Scientist: The target is a 4'-phosphopantetheinyl transferase superfamily protein from Ureaplasma.

Target sequence: MQLRHGIDLINLQRKELKNNILAKRVLTKNEYQFYLNHSNSSWVLGVIFSCKEAVMKAFYLQYLYDDIEIKITKGPWLVHIKNQPTNLILTTSFEDNLMIASVIGHL

Starting minibinder: DEELEVMIKVIIAPSALEALASAVRREMGRGEEDVYVKDGAVYVRLRSERDIKLFTRALARVLLSRAAAGEGSADDIVIEEVEEQ

Folding the sequences together gives this model.
Amino acid sequence: MQLRHGIDLINLQRKELKNNILAKRVLTKNEYQFYLNHSNSSWVLGVIFSCKEAVMKAFYLQYLYDDIEIKITKGPWLVHIKNQPTNLILTTSFEDNLMIASVIGHL
Amino acid sequence: DEELEVMIKVIIAPSALEALASAVRREMGRGEEDVYVKDGAVYVRLRSERDIKLFTRALARVLLSRAAAGEGSADDIVIEEVEEQ
Repeated sequence: MQLRHGIDLINLQRKELKNNILAKRVLTKNEYQFYLNHSNSSWVLGVIFSCKEAVMKAFYLQYLYDDIEIKITKGPWLVHIKNQPTNLILTTSFEDNLMIASVIGHL
Repeated sequence: DEELEVMIKVIIAPSALEALASAVRREMGRGEEDVYVKDGAVYVRLRSERDIKLFTRALARVLLSRAAAGEGSADDIVIEEVEEQ
């Protein structure tokens, strides 16, 4: 079984991240509630968007945005796919306005 | 923590090879026997899920630093599981 990997780089200052239409397209219902209730909603959207892009790249774009849910926690952030937890290792790193999301593992 | 032994080959820009190897060694607490540059790639021996987590953290940092300096794209990284020789 081969390890899957996907990486995404995003600029968190992109003006599109202030766009509620993008948020509705990208976020699950649970993520959208978190986004609405967060003091920095653009950041939430950007972070989740980049994490989902990394997941989608890791699996040859076979999952839709709504298939993927990112659980932002104080510990390791978690990836759920089609409402099932996964053992995927999601790592994020930030510098200035830039963020890298890295996903590695198996399903 | 389950014990495993997997060797991965990381194909990355030549200018990043030693930076990645160094960052991975530091993050994982491993030496050159477990993390080395050979034939234009970085090889990493992974012995646990924790090793995978530490490796991905080191990789993300290297890529972020390079992107901030205008030196490349995350799109060109290839990671392969390989057989040990």

Colleague: All structures and outcomes here are computed, not measured, with each effect judged by comparing predicted interfaces.

Scientist: What does the first step, Ile52→Leu in the binder's second helix, do?

Colleague: The modelled interface is essentially unchanged. Leucine rests on the target's Ile89 and Ile104 just as isoleucine does, and the edit is not kept.

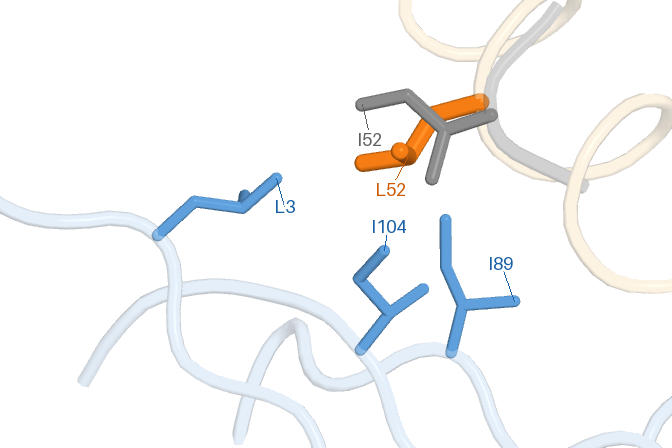
Ile52→Leu beside target Leu3, Ile89 and Ile104, with the old side chain gray, the new one orange and target residues blue. Throughout, dashed lines are the polar contacts of just the one model drawn; only those that persist from model to model count as bonds in the text.

Scientist: And Ala60→Val, further along that helix?

Colleague: It is predicted to improve binding greatly. Alanine only grazes the target's Ser93 and Ile100, while valine settles against both and reaches Thr91, probably filling spare room over these strands. Binder Phe55 and Ile77 lose contacts, but Val60 enters the working design.

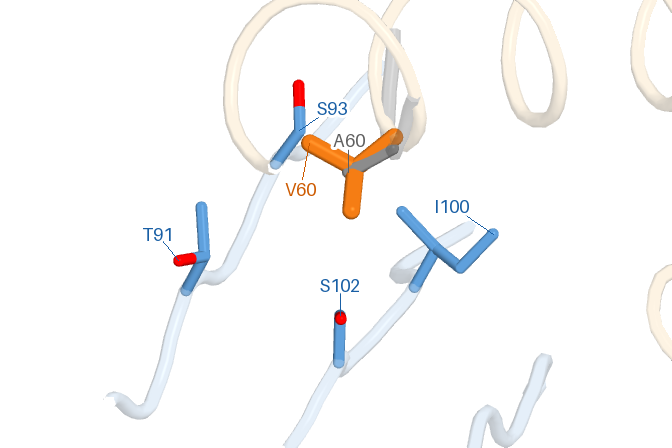
Ala60→Val with target Thr91, Ser93, Ile100 and Ser102.

Scientist: What about Ile52→Leu with Val60 in place?

Colleague: Now the modelled interface improves, and Leu52 is kept. It still meets target Ile89 and Ile104, while binder Thr56 and Glu81 lose contacts, so the contacts don't explain the gain. An edit's effect can evidently depend on its background.

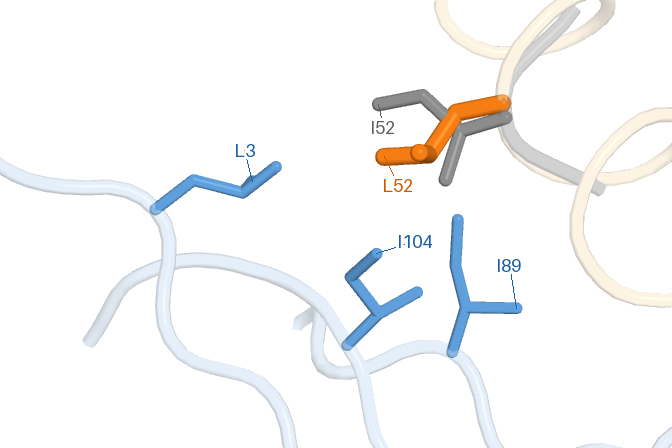
Ile52→Leu with target Leu3, Ile89 and Ile104.

Scientist: How does Val60→Leu fare?

Colleague: The modelled interface deteriorates sharply. Leucine adds target Thr92 and Ser102 to valine's partners, but binder Thr56 loses its hydrogen bond to target Thr91 and its packing against Ile104. The longer side chain may overfill the space, so valine stays.

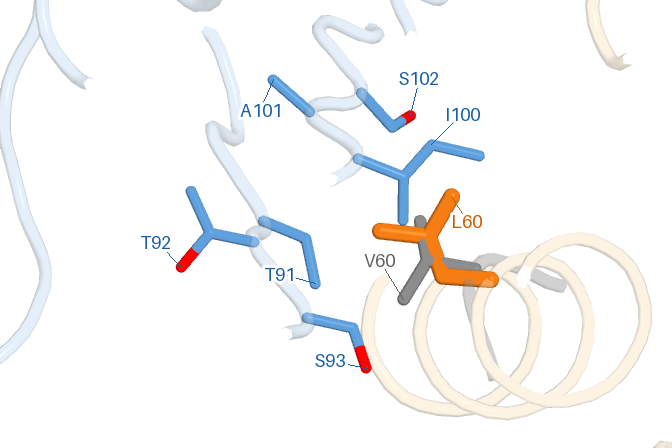
Val60→Leu with target Thr91, Thr92, Ser93, Ile100, Ala101 and Ser102.

Scientist: What happens with Ile79→Asn, in the binder's fourth strand?

Colleague: That is predicted to impair binding severely. Isoleucine lies against the target's His5, whereas the asparagine variant cannot be placed with confidence. Asparagine is polar and less suited to strands, which may contribute. Ile79 remains.

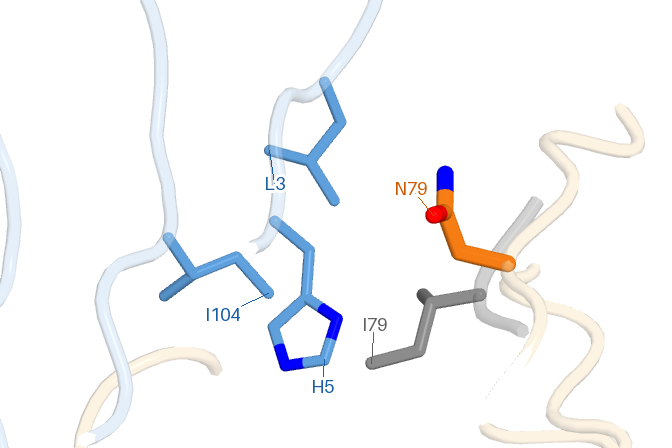
Ile79→Asn laid onto the earlier design's pose, with target Leu3, His5 and Ile104.

Scientist: And Leu52→Lys?

Colleague: Predicted binding is greatly impaired, and the edit is dropped. Leucine covers the target's Ile89 and Ile104, but with lysine no reliable arrangement emerges. Burying a charge against those hydrocarbon side chains is probably costly.

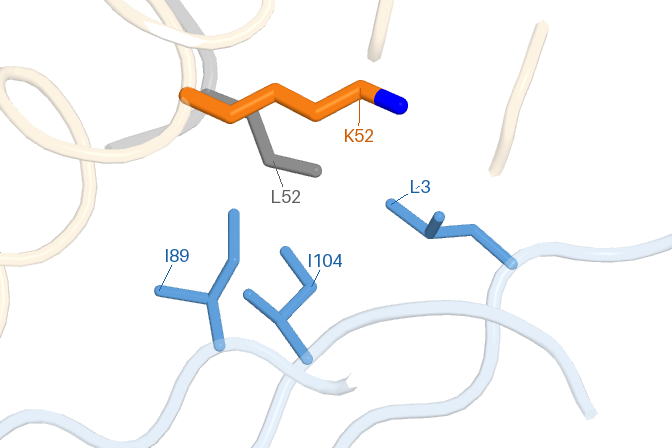
Leu52→Lys with target Leu3, Ile89 and Ile104.

Scientist: What does Ile79→Gln do?

Colleague: The modelled interface deteriorates badly. Glutamine keeps isoleucine's contact with target His5, hydrogen-bonds to it and reaches Ile7, but the binder sits differently. Those contacts apparently don't compensate for the original arrangement, so the edit is discarded.

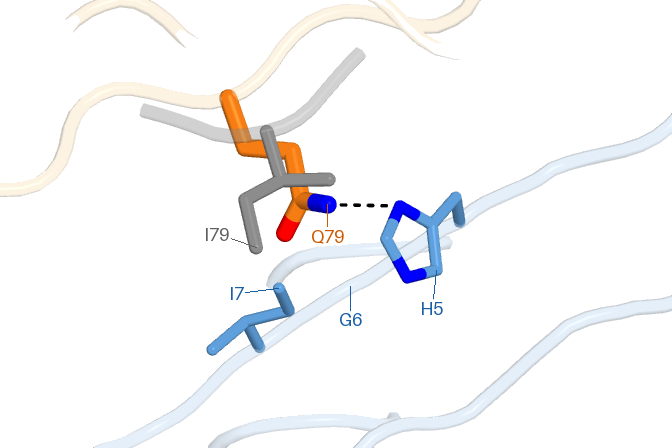
Ile79→Gln with target His5, Gly6 and Ile7, the old binder laid onto the new pose.

Scientist: And Ile79→His?

Colleague: It is predicted to impair binding heavily. The packing against target His5 disappears, the new ring finds no lasting partner, and the binder shifts position. The working design keeps isoleucine.

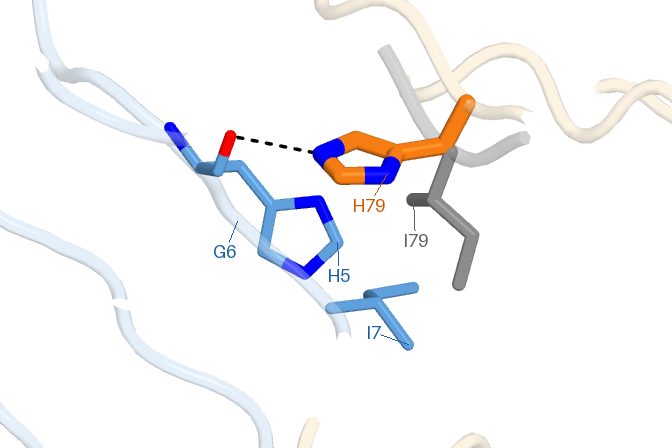
Ile79→His with target His5, Gly6 and Ile7, the old binder laid onto the new pose.

Scientist: Back in the second helix, what about Thr56→Asn?

Colleague: The modelled interface improves. Threonine hydrogen-bonds to target Thr91 and touches Ile104. Asparagine retains both contacts, packs against Thr91 and Ser102, and hydrogen-bonds to Ser102, including its backbone. An amide can both donate and accept hydrogen bonds, which likely suits this hydroxyl-bearing patch. Binder Phe55 also regains contact with target Ile104, and Asn56 is carried forward.

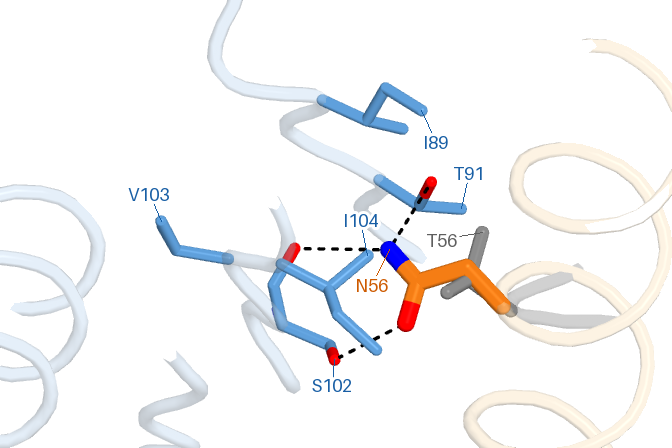
Thr56→Asn with target Ile89, Thr91, Ser102, Val103 and Ile104.

Scientist: What comes of Ala19→Gln, in the first helix?

Colleague: Predicted binding stays about the same. Neither side chain makes lasting contact with the target, so alanine stays.

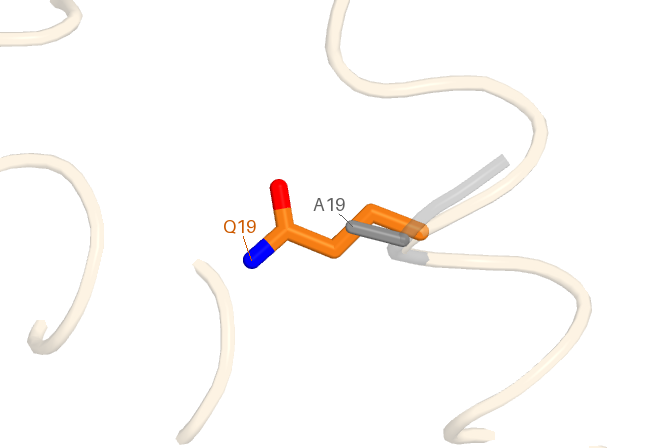
Ala19→Gln, with no target residue close enough to draw.

Scientist: And the binder's Arg57→His, in the second helix?

Colleague: The modelled interface holds level. Arginine just brushes target Thr91, and histidine leans on it more fully without a clear benefit. Arg57 is retained.

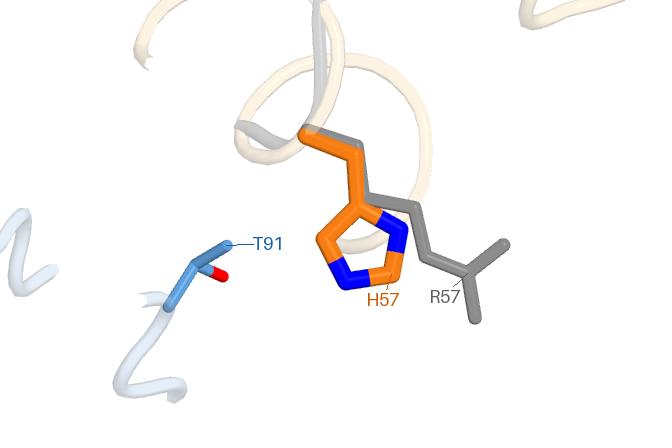
Arg57→His with target Thr91.

Scientist: How does Ile79→Thr turn out?

Colleague: It makes little difference to predicted binding and isn't adopted. In the working design, isoleucine packs against target His5 and hydrogen-bonds to it through the backbone. Threonine also packs and hydrogen-bonds there, though binder Glu81 loses its packing on target Leu3. Unlike asparagine, glutamine and histidine, threonine shares isoleucine's strand-friendly branching at the beta carbon. Shape may therefore matter more than polarity, although those other variants lacked Asn56.

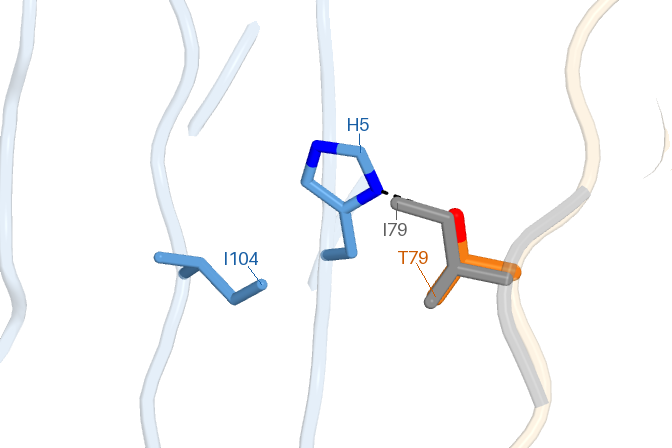
Ile79→Thr with target His5 and Ile104.

Scientist: What about Lys53→Ser, in the second helix?

Colleague: No real change in binding is predicted. Both residues touch target Ile89, suggesting that lysine's length and charge are dispensable here. The working design is unaltered.

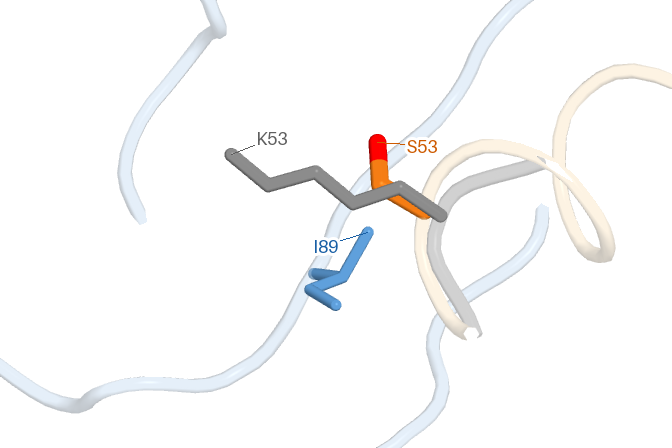
Lys53→Ser with target Ile89.

Scientist: And Leu52→Lys, now alongside Asn56?

Colleague: The modelled interface deteriorates drastically. The binder takes a different position, where lysine has no stable partner in place of leucine's contacts with target Ile89 and Ile104. This again suggests that the patch disfavors charge, and leucine stays.

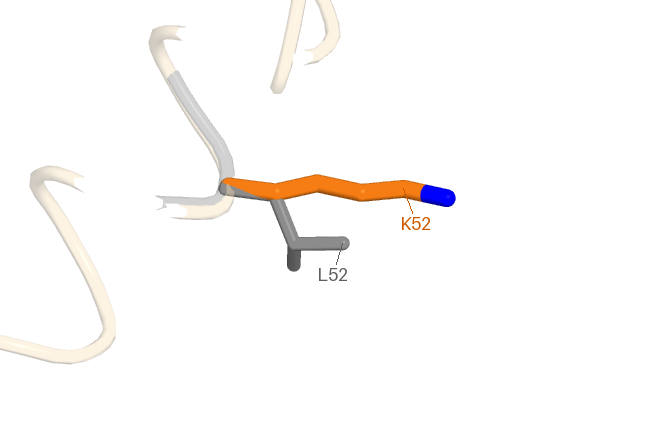
Leu52→Lys, the old binder laid onto the new pose, with no target residue close enough to draw.

Scientist: What does Leu63→Ala do in that helix?

Colleague: It is predicted to improve binding, and it joins the working design. Leucine presses on target Ile7 and Ile100, which alanine only skims. Binder Leu59 gains contact with target His5, while binder Ala68 and Glu81 lose packing on target Glu95 and Leu3, respectively. Removing bulk may let the helix seat better, though the contacts don't establish that.

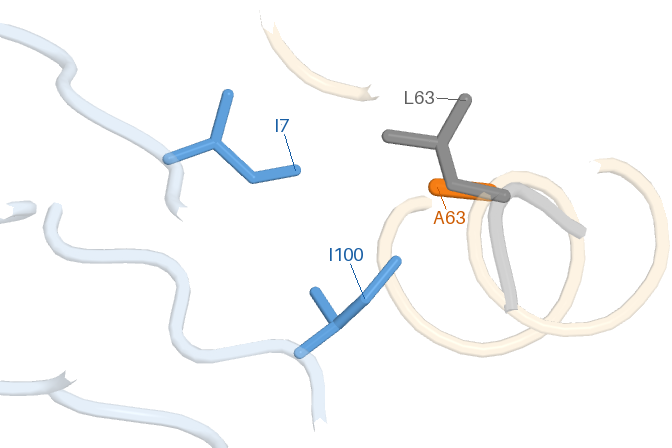
Leu63→Ala with target Ile7 and Ile100.

Scientist: And Ala68→Phe, on the same helix?

Colleague: The modelled interface neither improves nor deteriorates appreciably. Alanine hardly reaches target Glu95 and Leu98, while phenylalanine packs against both and Asp96. Perhaps its acidic neighbors offer a nonpolar ring little. The edit is left out.

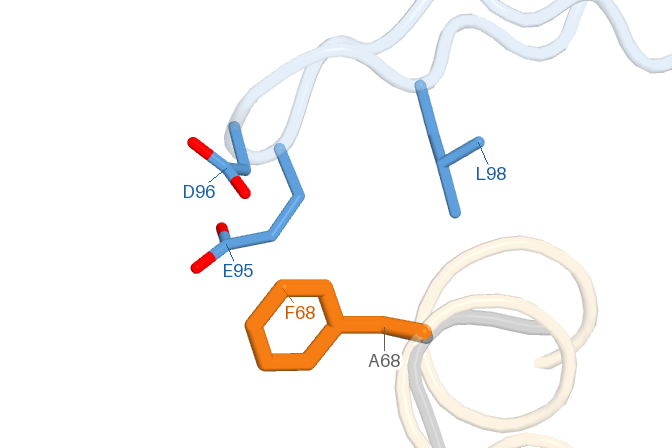
Ala68→Phe with target Glu95, Asp96 and Leu98.

Scientist: Which design comes out best overall?

Colleague: The one carrying Ile52→Leu, Thr56→Asn, Ala60→Val and Leu63→Ala. It is predicted to bind far better than the starting design, with a confidently modelled interface.

Final sequence: DEELEVMIKVIIAPSALEALASAVRREMGRGEEDVYVKDGAVYVRLRSERDLKLFNRALVRVALSRAAAGEGSADDIVIEEVEEQ

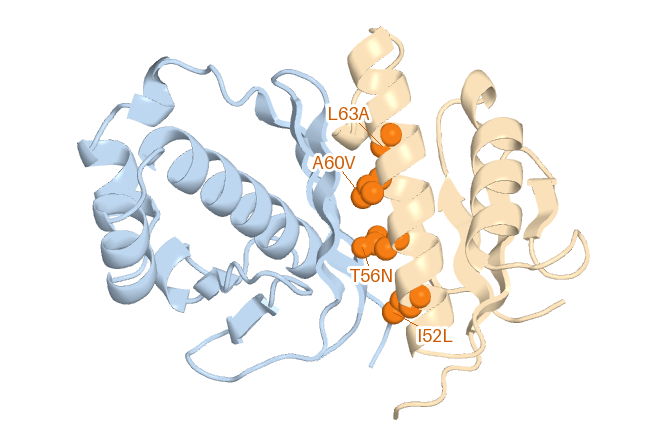
The whole final complex, with the target pale blue, the binder pale orange and side chains that differ from the start as orange spheres.

Scientist: So what does this target want from a binder?

Colleague: The predictions favor a helix fitted closely to the target's strands. That means hydrophobic leucine at binder position 52 against target Ile89 and Ile104, asparagine at 56 hydrogen-bonding to Thr91 and Ser102, compact valine at 60 over Ser93 and Ile100, and small alanine at 63. Beside the helix, position 79 favors a beta-branched residue, isoleucine or threonine, against target His5.

Other contacts are present but untested by edits: binder Leu64 lies on target Ser93 through Glu95, Leu98 and Ile100, and binder Asp75 forms a salt bridge with target Lys57. Binder positions 19, 53, 57 and 68 tolerate the replacements tried.

The predictions argue against lysine at 52, leucine at 60 or 63, and asparagine, glutamine or histidine at 79. They favor side chains that match the available space and chemistry over those that simply touch more of the target.